Client: The surface my nanobody covers is a mostly helical patch, with adjoining loops, on a uracil-DNA glycosylase-like domain-containing protein from Cystobacterineae.

The target sequence: MVAEVRPRMIIALGPVAAQAFLGVGFRMHLSRGQLLDTRWAEGWMATFDPEAVLRLPEGRARAEARIHFEADLRSAAAWLRQRLTGEARARRVEGP

The starting nanobody: EVQLVESGGGLVQAGGSLRLSCVASGIIFSNYIMAWYRQPPGNERDWVATIYGGRTFYADSVKGRFTVSRDNAKNTLYLQMNSLEPEDTATYYCWDLYNNIWGQGTLVTVSS

A model of the two together, with the target as the first chain:
């Protein structure tokens, strides 16, 4: 059943998760936050492992890592909203 | 494959100095958040220092004695440890946020 569904969006949290899709050549520093069209999902993105962000002590360094993590998630959400809105408009145009 | 390898540990008398190195392979260090942690014998792993861009952050117990730095051309993170105390005895690990990996550690023993 899962093999019959291709999700619109996949977010890989951390390099281990991302490498499960894209292989051991994946590099978080090069690809974090980028939207990719993959065989697994139209919208695929990698970002930090939230547990790793929390391993940093509370303070400036954790706050900056959190800013990047949250920005990645916002970018993914914005992309998904645009796709769903565009699909709803296309269905109305193609309908009666 | 990404690996972190620490070195430079050893036995030193109280008041002495050591410089630890962490060499990375398979990654580019520029603008990474990297850190040193230490695990004293029989205790949990404790944060020591963090470097992010040009900024450095230190645990209160090491401020003024330890300095973290990096050489991006050599993919190497350093920890300069001065005025060592017996309480600094631990296995020292480097860690990086992006890959969320640890090195194997290097043992520092500070004798009284």
């Amino acid at each position: 059943m899962v093999a019959e569904v291709r999700p619109r969006m996949i977010i890989a949290l951390g390099p281990v998760a991302a490498q499960a899709f894209l292989g051991v050549g994946f590099r978080m520093h090069l690809s974090r936050g980028q939207l990719l069209d993959t065989r697994w999902a139209e919208g695929w993105m990698a970002t930090f492992d939230p547990e790793a962000v929390l391993r940093l002590p509370e303070g400036r360094a954790r706050a900056e890592a959190r800013i990047h993590f949250e920005a990645d998630l916002r970018s993914a959400a914005a992309w998904l909203r645009q796709r769903l809105t565009g699909e709803a408009r296309a269905r109305r145009v193609e309908g009666p | 494959e990404v690996q972190l390898v620490e070195s430079g540990g050893g036995l030193v008398q109280a008041g002495g100095s050591l410089r630890l190195s962490c060499v990375a392979s398979g990654i580019i260090f520029s603008n990474y958040i990297m850190a040193w942690y230490r695990q004293p014998p029989g205790n949990e792993r404790d944060w020591v220092a963090t470097i992010y861009g040009g900024r450095t952050f230190y645990a209160d117990s090491v401020k003024g004695r330890f300095t973290v730095s990096r050489d991006n051309a050599k993919n190497t993170l350093y920890l300069q440890m001065n005025s060592l105390e017996p309480e600094d005895t631990a296995t020292y690990y480097c860690w990086d946020l992006y890959n969320n990996i640890w090195g194997q550690g290097t043992l520092v023993t500070v004798s009284s």

Consultant: That patch mixes hydrophobic side chains with charged and polar ones. The structures and binding effects I describe may be plausible, but they are computed, not measured. Numbering runs sequentially along each chain, without an antibody scheme. Each design is compared with the template, meaning the best design so far.

Client: What does R55→I do in CDR2? The binder's R55 forms a salt bridge with target E64 but lies near the like charge of target R60.

Consultant: This design is expected to be a weaker binder. It has no reliable placement on the target, so blaming the loss of the salt bridge is only a guess.

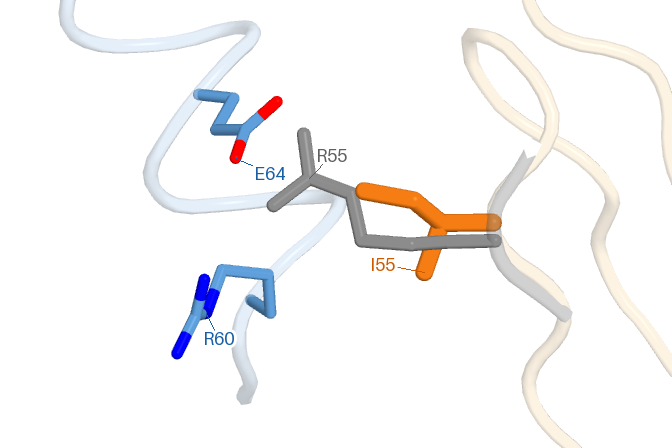
R55→I laid onto the template's pose near target R60 and E64, with the old side chain gray, the new one orange and target residues blue. In every panel, a dashed line is a polar contact in that particular model; the text counts only contacts that most of the models share.

Client: In CDR3, N100 rests against target A52 and hydrogen-bonds to target R55. What about N100→V?

Consultant: By the model, it is less likely to bind. Its contacts are uncertain, but valine's side chain cannot form hydrogen bonds, which may be the cost.

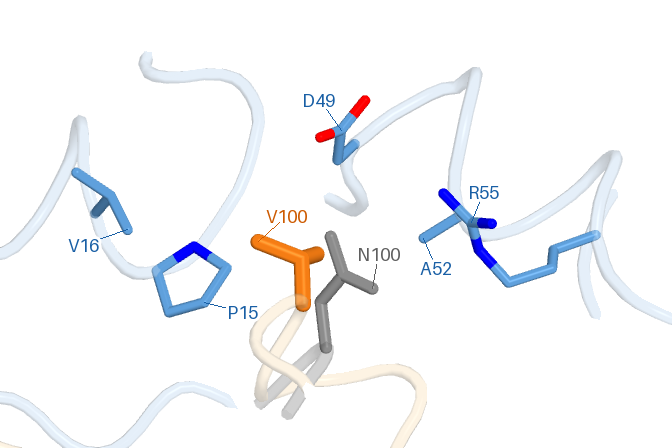
N100→V with target P15, D49, A52 and R55.

Client: And N100→H, replacing that same asparagine beside target A52 and R55?

Consultant: A weaker binder is expected here too, again without a dependable pose. Histidine can hydrogen-bond, so the site probably needs asparagine's size and geometry as well as its polarity.

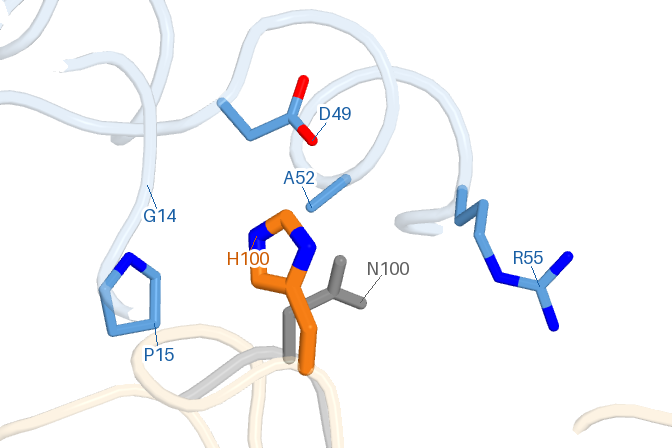
N100→H with target P15, D49, A52 and R55.

Client: F57 in CDR2 lies against target R60 and A61. How does F57→E fare?

Consultant: It is expected to be a much stronger binder and becomes the template. E57 touches target G59 and R60 and hydrogen-bonds to the backbone of R60 and A61. These residues begin a helix, where exposed backbone NH groups likely welcome a carboxylate. Elsewhere, binder Y37 gains packing against target R55, and binder N100 against target P15. Binder Y52 loses its hydrogen bond to target H68, and binder R55 its salt bridge.

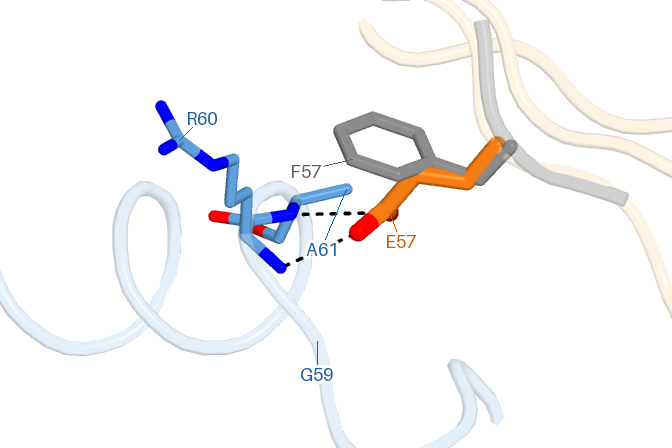
F57→E with target G59, R60 and A61.

Client: What about I27→F in CDR1, where the isoleucine contacts target R27?

Consultant: Predicted binding is about the same, so I27 stays. The phenylalanine finds no lasting contact, suggesting that the old one contributes little.

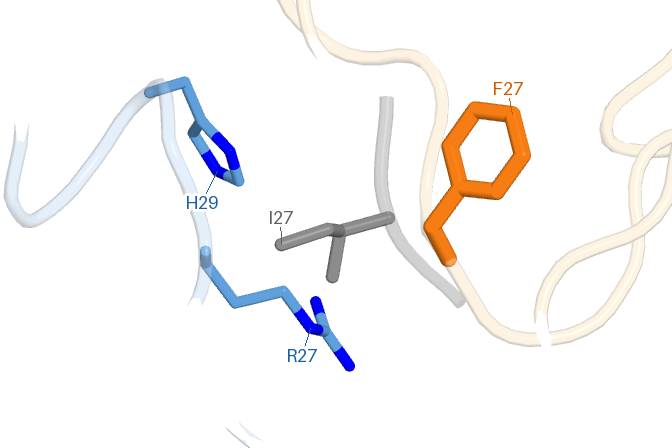
I27→F with target R27 and H29.

Client: Binder R55 is now left near the positive charge of target R60. What happens with R55→M?

Consultant: The model finds it about as likely to bind, and the template stands. Methionine lies against target R60, but trading repulsion for this contact apparently gains little.

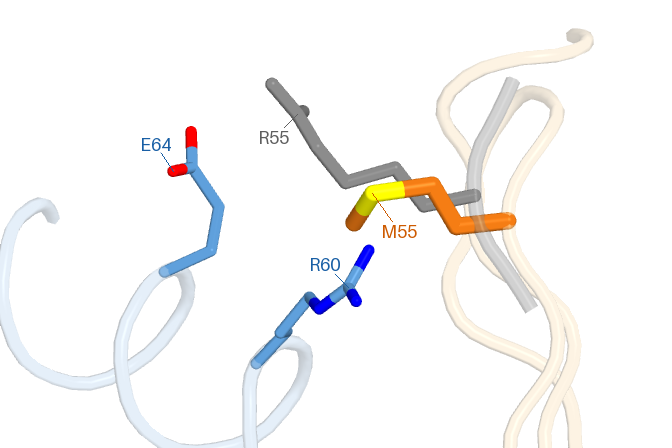
R55→M with target R60 and E64.

Client: Y32 in CDR1 touches target H29 and hydrogen-bonds to it. What does Y32→P do?

Consultant: Little change in binding is expected, and Y32 is kept. Proline makes no consistent target contact, while binder N100 gains a hydrogen bond to target D49. Either that compensates or the tyrosine's contacts matter little here.

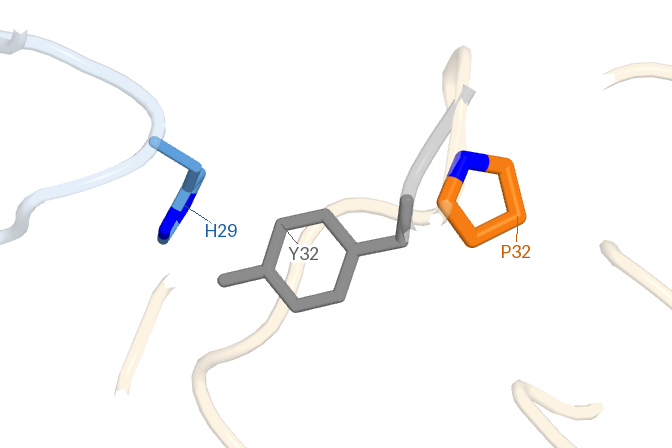
Y32→P with target H29.

Client: And R55→W, for the binder arginine next to target R60?

Consultant: It is expected to be neither stronger nor weaker, so it is not carried forward. Tryptophan leans on target R60 as methionine does, and its extra surface seems to add nothing.

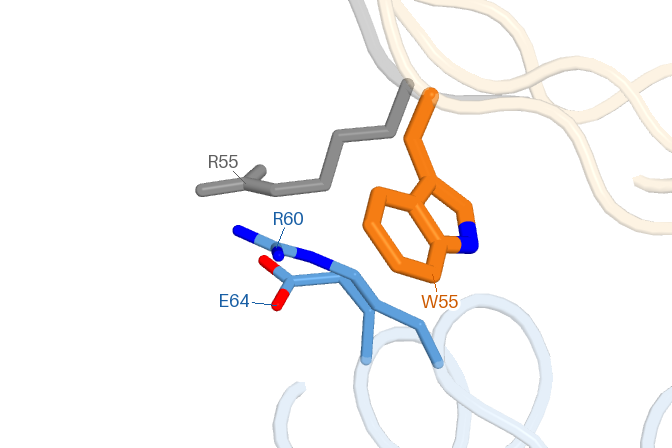
R55→W with target R60 and E64.

Client: Binder E57 touches target G59 and R60 and bonds to the backbone of R60 and A61. What about E57→W?

Consultant: That design is far less likely to bind, by the model. Tryptophan rests on target R60 and A61 without the backbone bonds, and binder N100 leaves target P15. Binder Y52 and R55 regain their bonds to target H68 and E64, yet that does not rescue it. With both aromatics well behind glutamate, the backbone bonds look like the deciding feature.

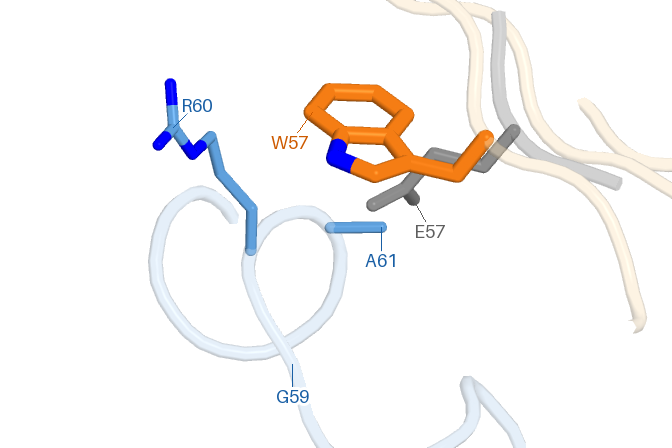
E57→W with target G59, R60 and A61.

Client: Y52 in CDR2 covers target R60, A61 and E64. How does Y52→N compare?

Consultant: It comes out level in predicted binding, and Y52 remains. Asparagine hydrogen-bonds to target E64, binder R55 forms a salt bridge with E64, and binder N100 bonds to target D49. These polar contacts may offset the lost ring.

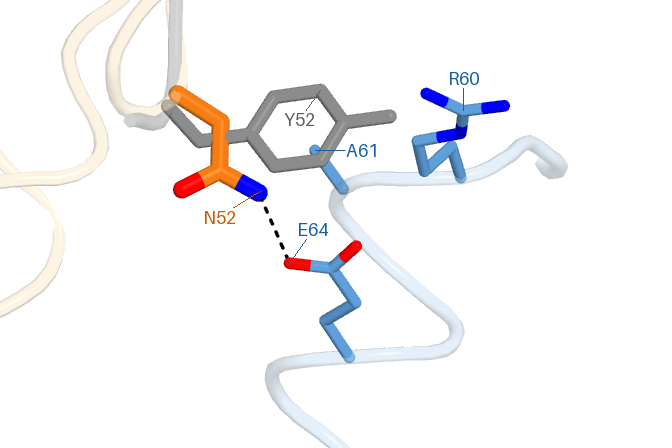
Y52→N with target R60, A61 and E64.

Client: L97 in CDR3 sits against target F48, A52 and V53. What comes of L97→Y?

Consultant: A much weaker binder is expected, with no trustworthy pose. The site is hydrophobic, so one possibility is that it cannot accommodate tyrosine's hydroxyl, which adds length and is costly to bury without a partner.

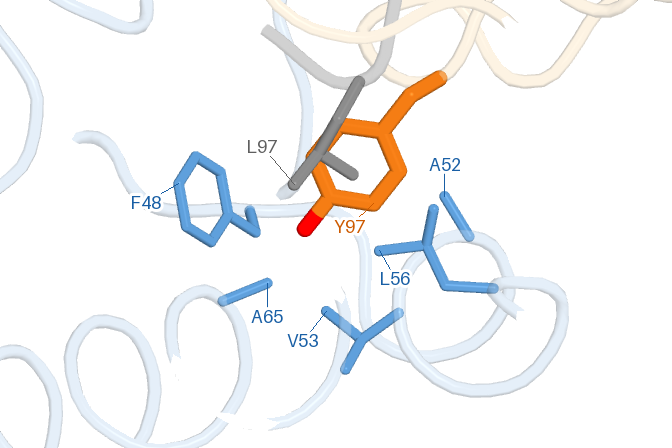
L97→Y with target F48, A52, V53, L56 and A65.

Client: Its neighbor Y98 contacts target M28, H29 and F48. What about Y98→S?

Consultant: By the model, this design is more likely to bind, and it becomes the template, with E57 retained. Serine still touches target M28 and H29, while binder Y32 now reaches target F48 and binder N100 hydrogen-bonds to target D49. The smaller side chain may let the surrounding loops settle better.

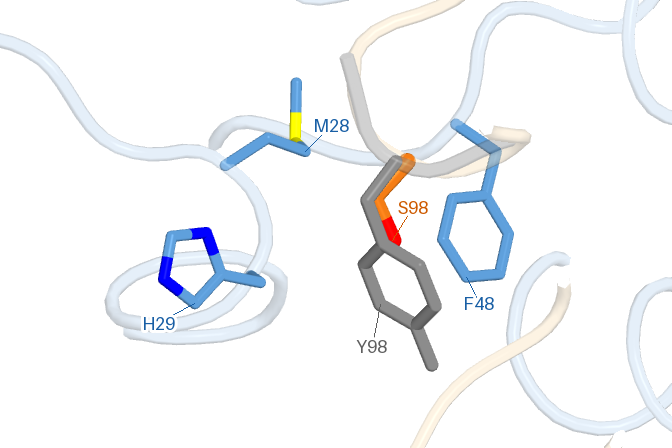
Y98→S with target M28, H29 and F48.

Client: In this template, binder R55 has its salt bridge to target E64 again. What does R55→F do?

Consultant: Expected binding hardly moves, so arginine stays. Phenylalanine meets target R60, and binder Y52 picks up a hydrogen bond to target E64. The salt bridge thus seems dispensable here. Isoleucine's earlier setback could reflect its branched shape or the older template.

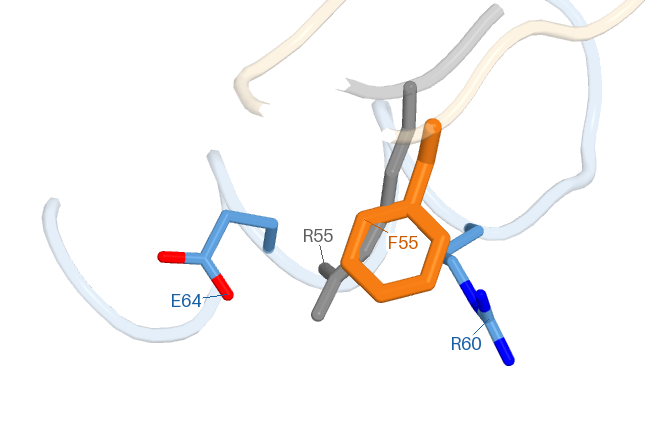
R55→F with target R60 and E64.

Client: I28 in CDR1 only grazes target H29. How about I28→L?

Consultant: It is about as likely to bind as the template, by the model, and is not adopted. Leucine holds no stable contact, which fits a position at the fringe of the interface.

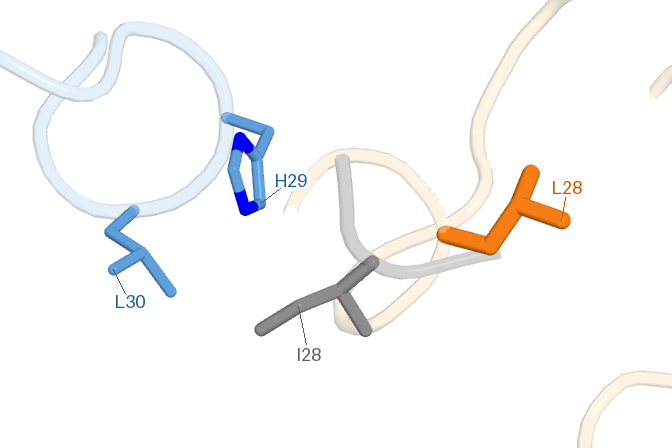
I28→L with target H29 and L30.

Client: T50 in CDR2 lightly brushes target L56 and A61. What happens with T50→Y?

Consultant: This is expected to be a far weaker binder. Tyrosine contacts target A61, but binder E57 loses its bonds to the backbone of target R60 and A61, and binder Y32 loses a hydrogen bond to target H68. The bulky ring probably pushes the glutamate away from the start of the helix.

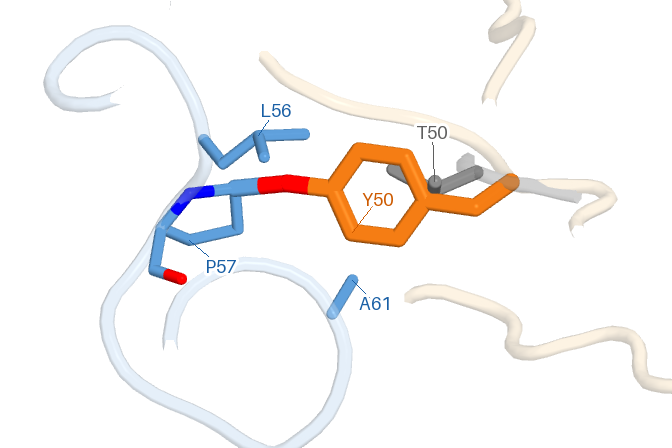
T50→Y with target L56, P57 and A61.

Client: N99 in CDR3 makes only faint contact with target P15, M28 and H29. What about N99→E?

Consultant: A stronger binder is expected, and this becomes the template. Glutamate lies against target R27 and M28 and hydrogen-bonds to the backbone of M28 and H29, as well as to the H29 side chain. Binder I33 gains contact with target A65, while binder Y32 loses its bond to target H68. As at position 57, a carboxylate appears to cap the start of a helix, perhaps helped by the nearby arginine.

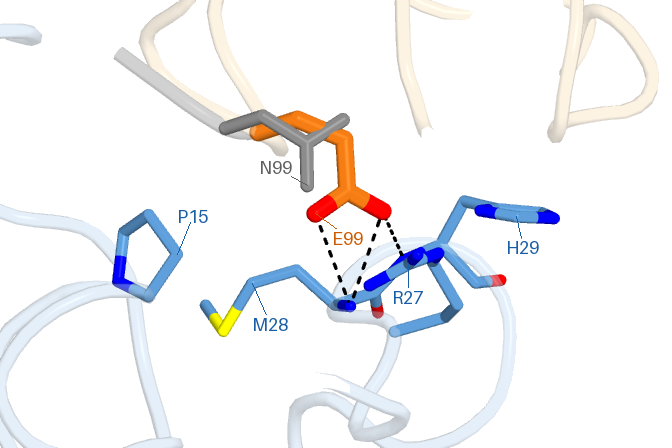
N99→E with target P15, R27, M28 and H29.

Client: And L97→F, for the binder leucine against target F48, A52 and V53?

Consultant: The model sees no real change in the likelihood of binding, so leucine stays. Phenylalanine keeps those contacts and adds target L56 and A65, but binder I27, I33 and T50 lose touch with target H29, A65 and A61, respectively. Gains and losses may cancel. Since this ring fits, tyrosine's problem is probably its hydroxyl.

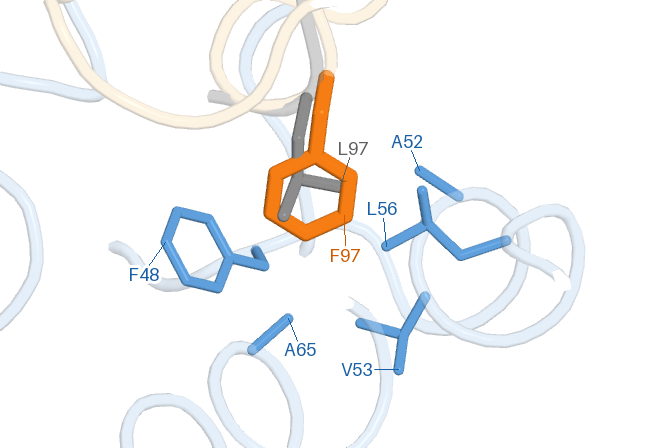
L97→F with target F48, A52, V53, L56 and A65.

Client: Which design is best overall?

Consultant: The one carrying F57→E, Y98→S and N99→E. It is expected to be a much stronger binder than the starting nanobody, and its interface is predicted with confidence.

Its sequence: EVQLVESGGGLVQAGGSLRLSCVASGIIFSNYIMAWYRQPPGNERDWVATIYGGRTEYADSVKGRFTVSRDNAKNTLYLQMNSLEPEDTATYYCWDLSENIWGQGTLVTVSS

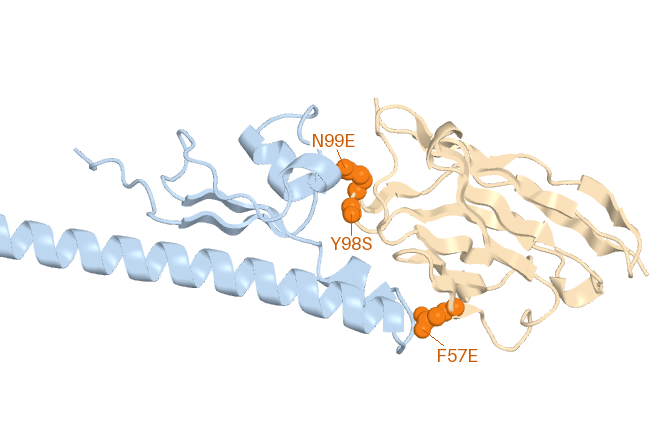
The final complex, with the target pale blue, the binder pale orange and the side chains changed by F57→E, Y98→S and N99→E as orange spheres.

Client: So what does this target want from a binder?

Consultant: The predictions favor a hydrophobic center flanked by glutamates that bond to the target's backbone, binder E57 at target R60 and A61, and binder E99 at target M28 and H29. In the center, binder position 97 suits leucine or phenylalanine against target F48, A52 and V53. Serine does better than tyrosine at binder position 98, and position 100 favors asparagine, which bonds to target D49 and R55. Binder I33, Y37, W47, W95 and W102 also cover the target around R55, L56 and P57, though no substitution tests their importance.

The predictions argue against aromatics at binder position 57, tyrosine at 97, valine or histidine at 100, and a bulky ring at 50, where the small threonine seems to leave E57 undisturbed. The substitutions at binder positions 27, 28, 32 and 52 make little difference, as do those at 55 once E57 is present. Overall, the predictions favor well-placed hydrogen bonds to exposed target backbone over added bulk.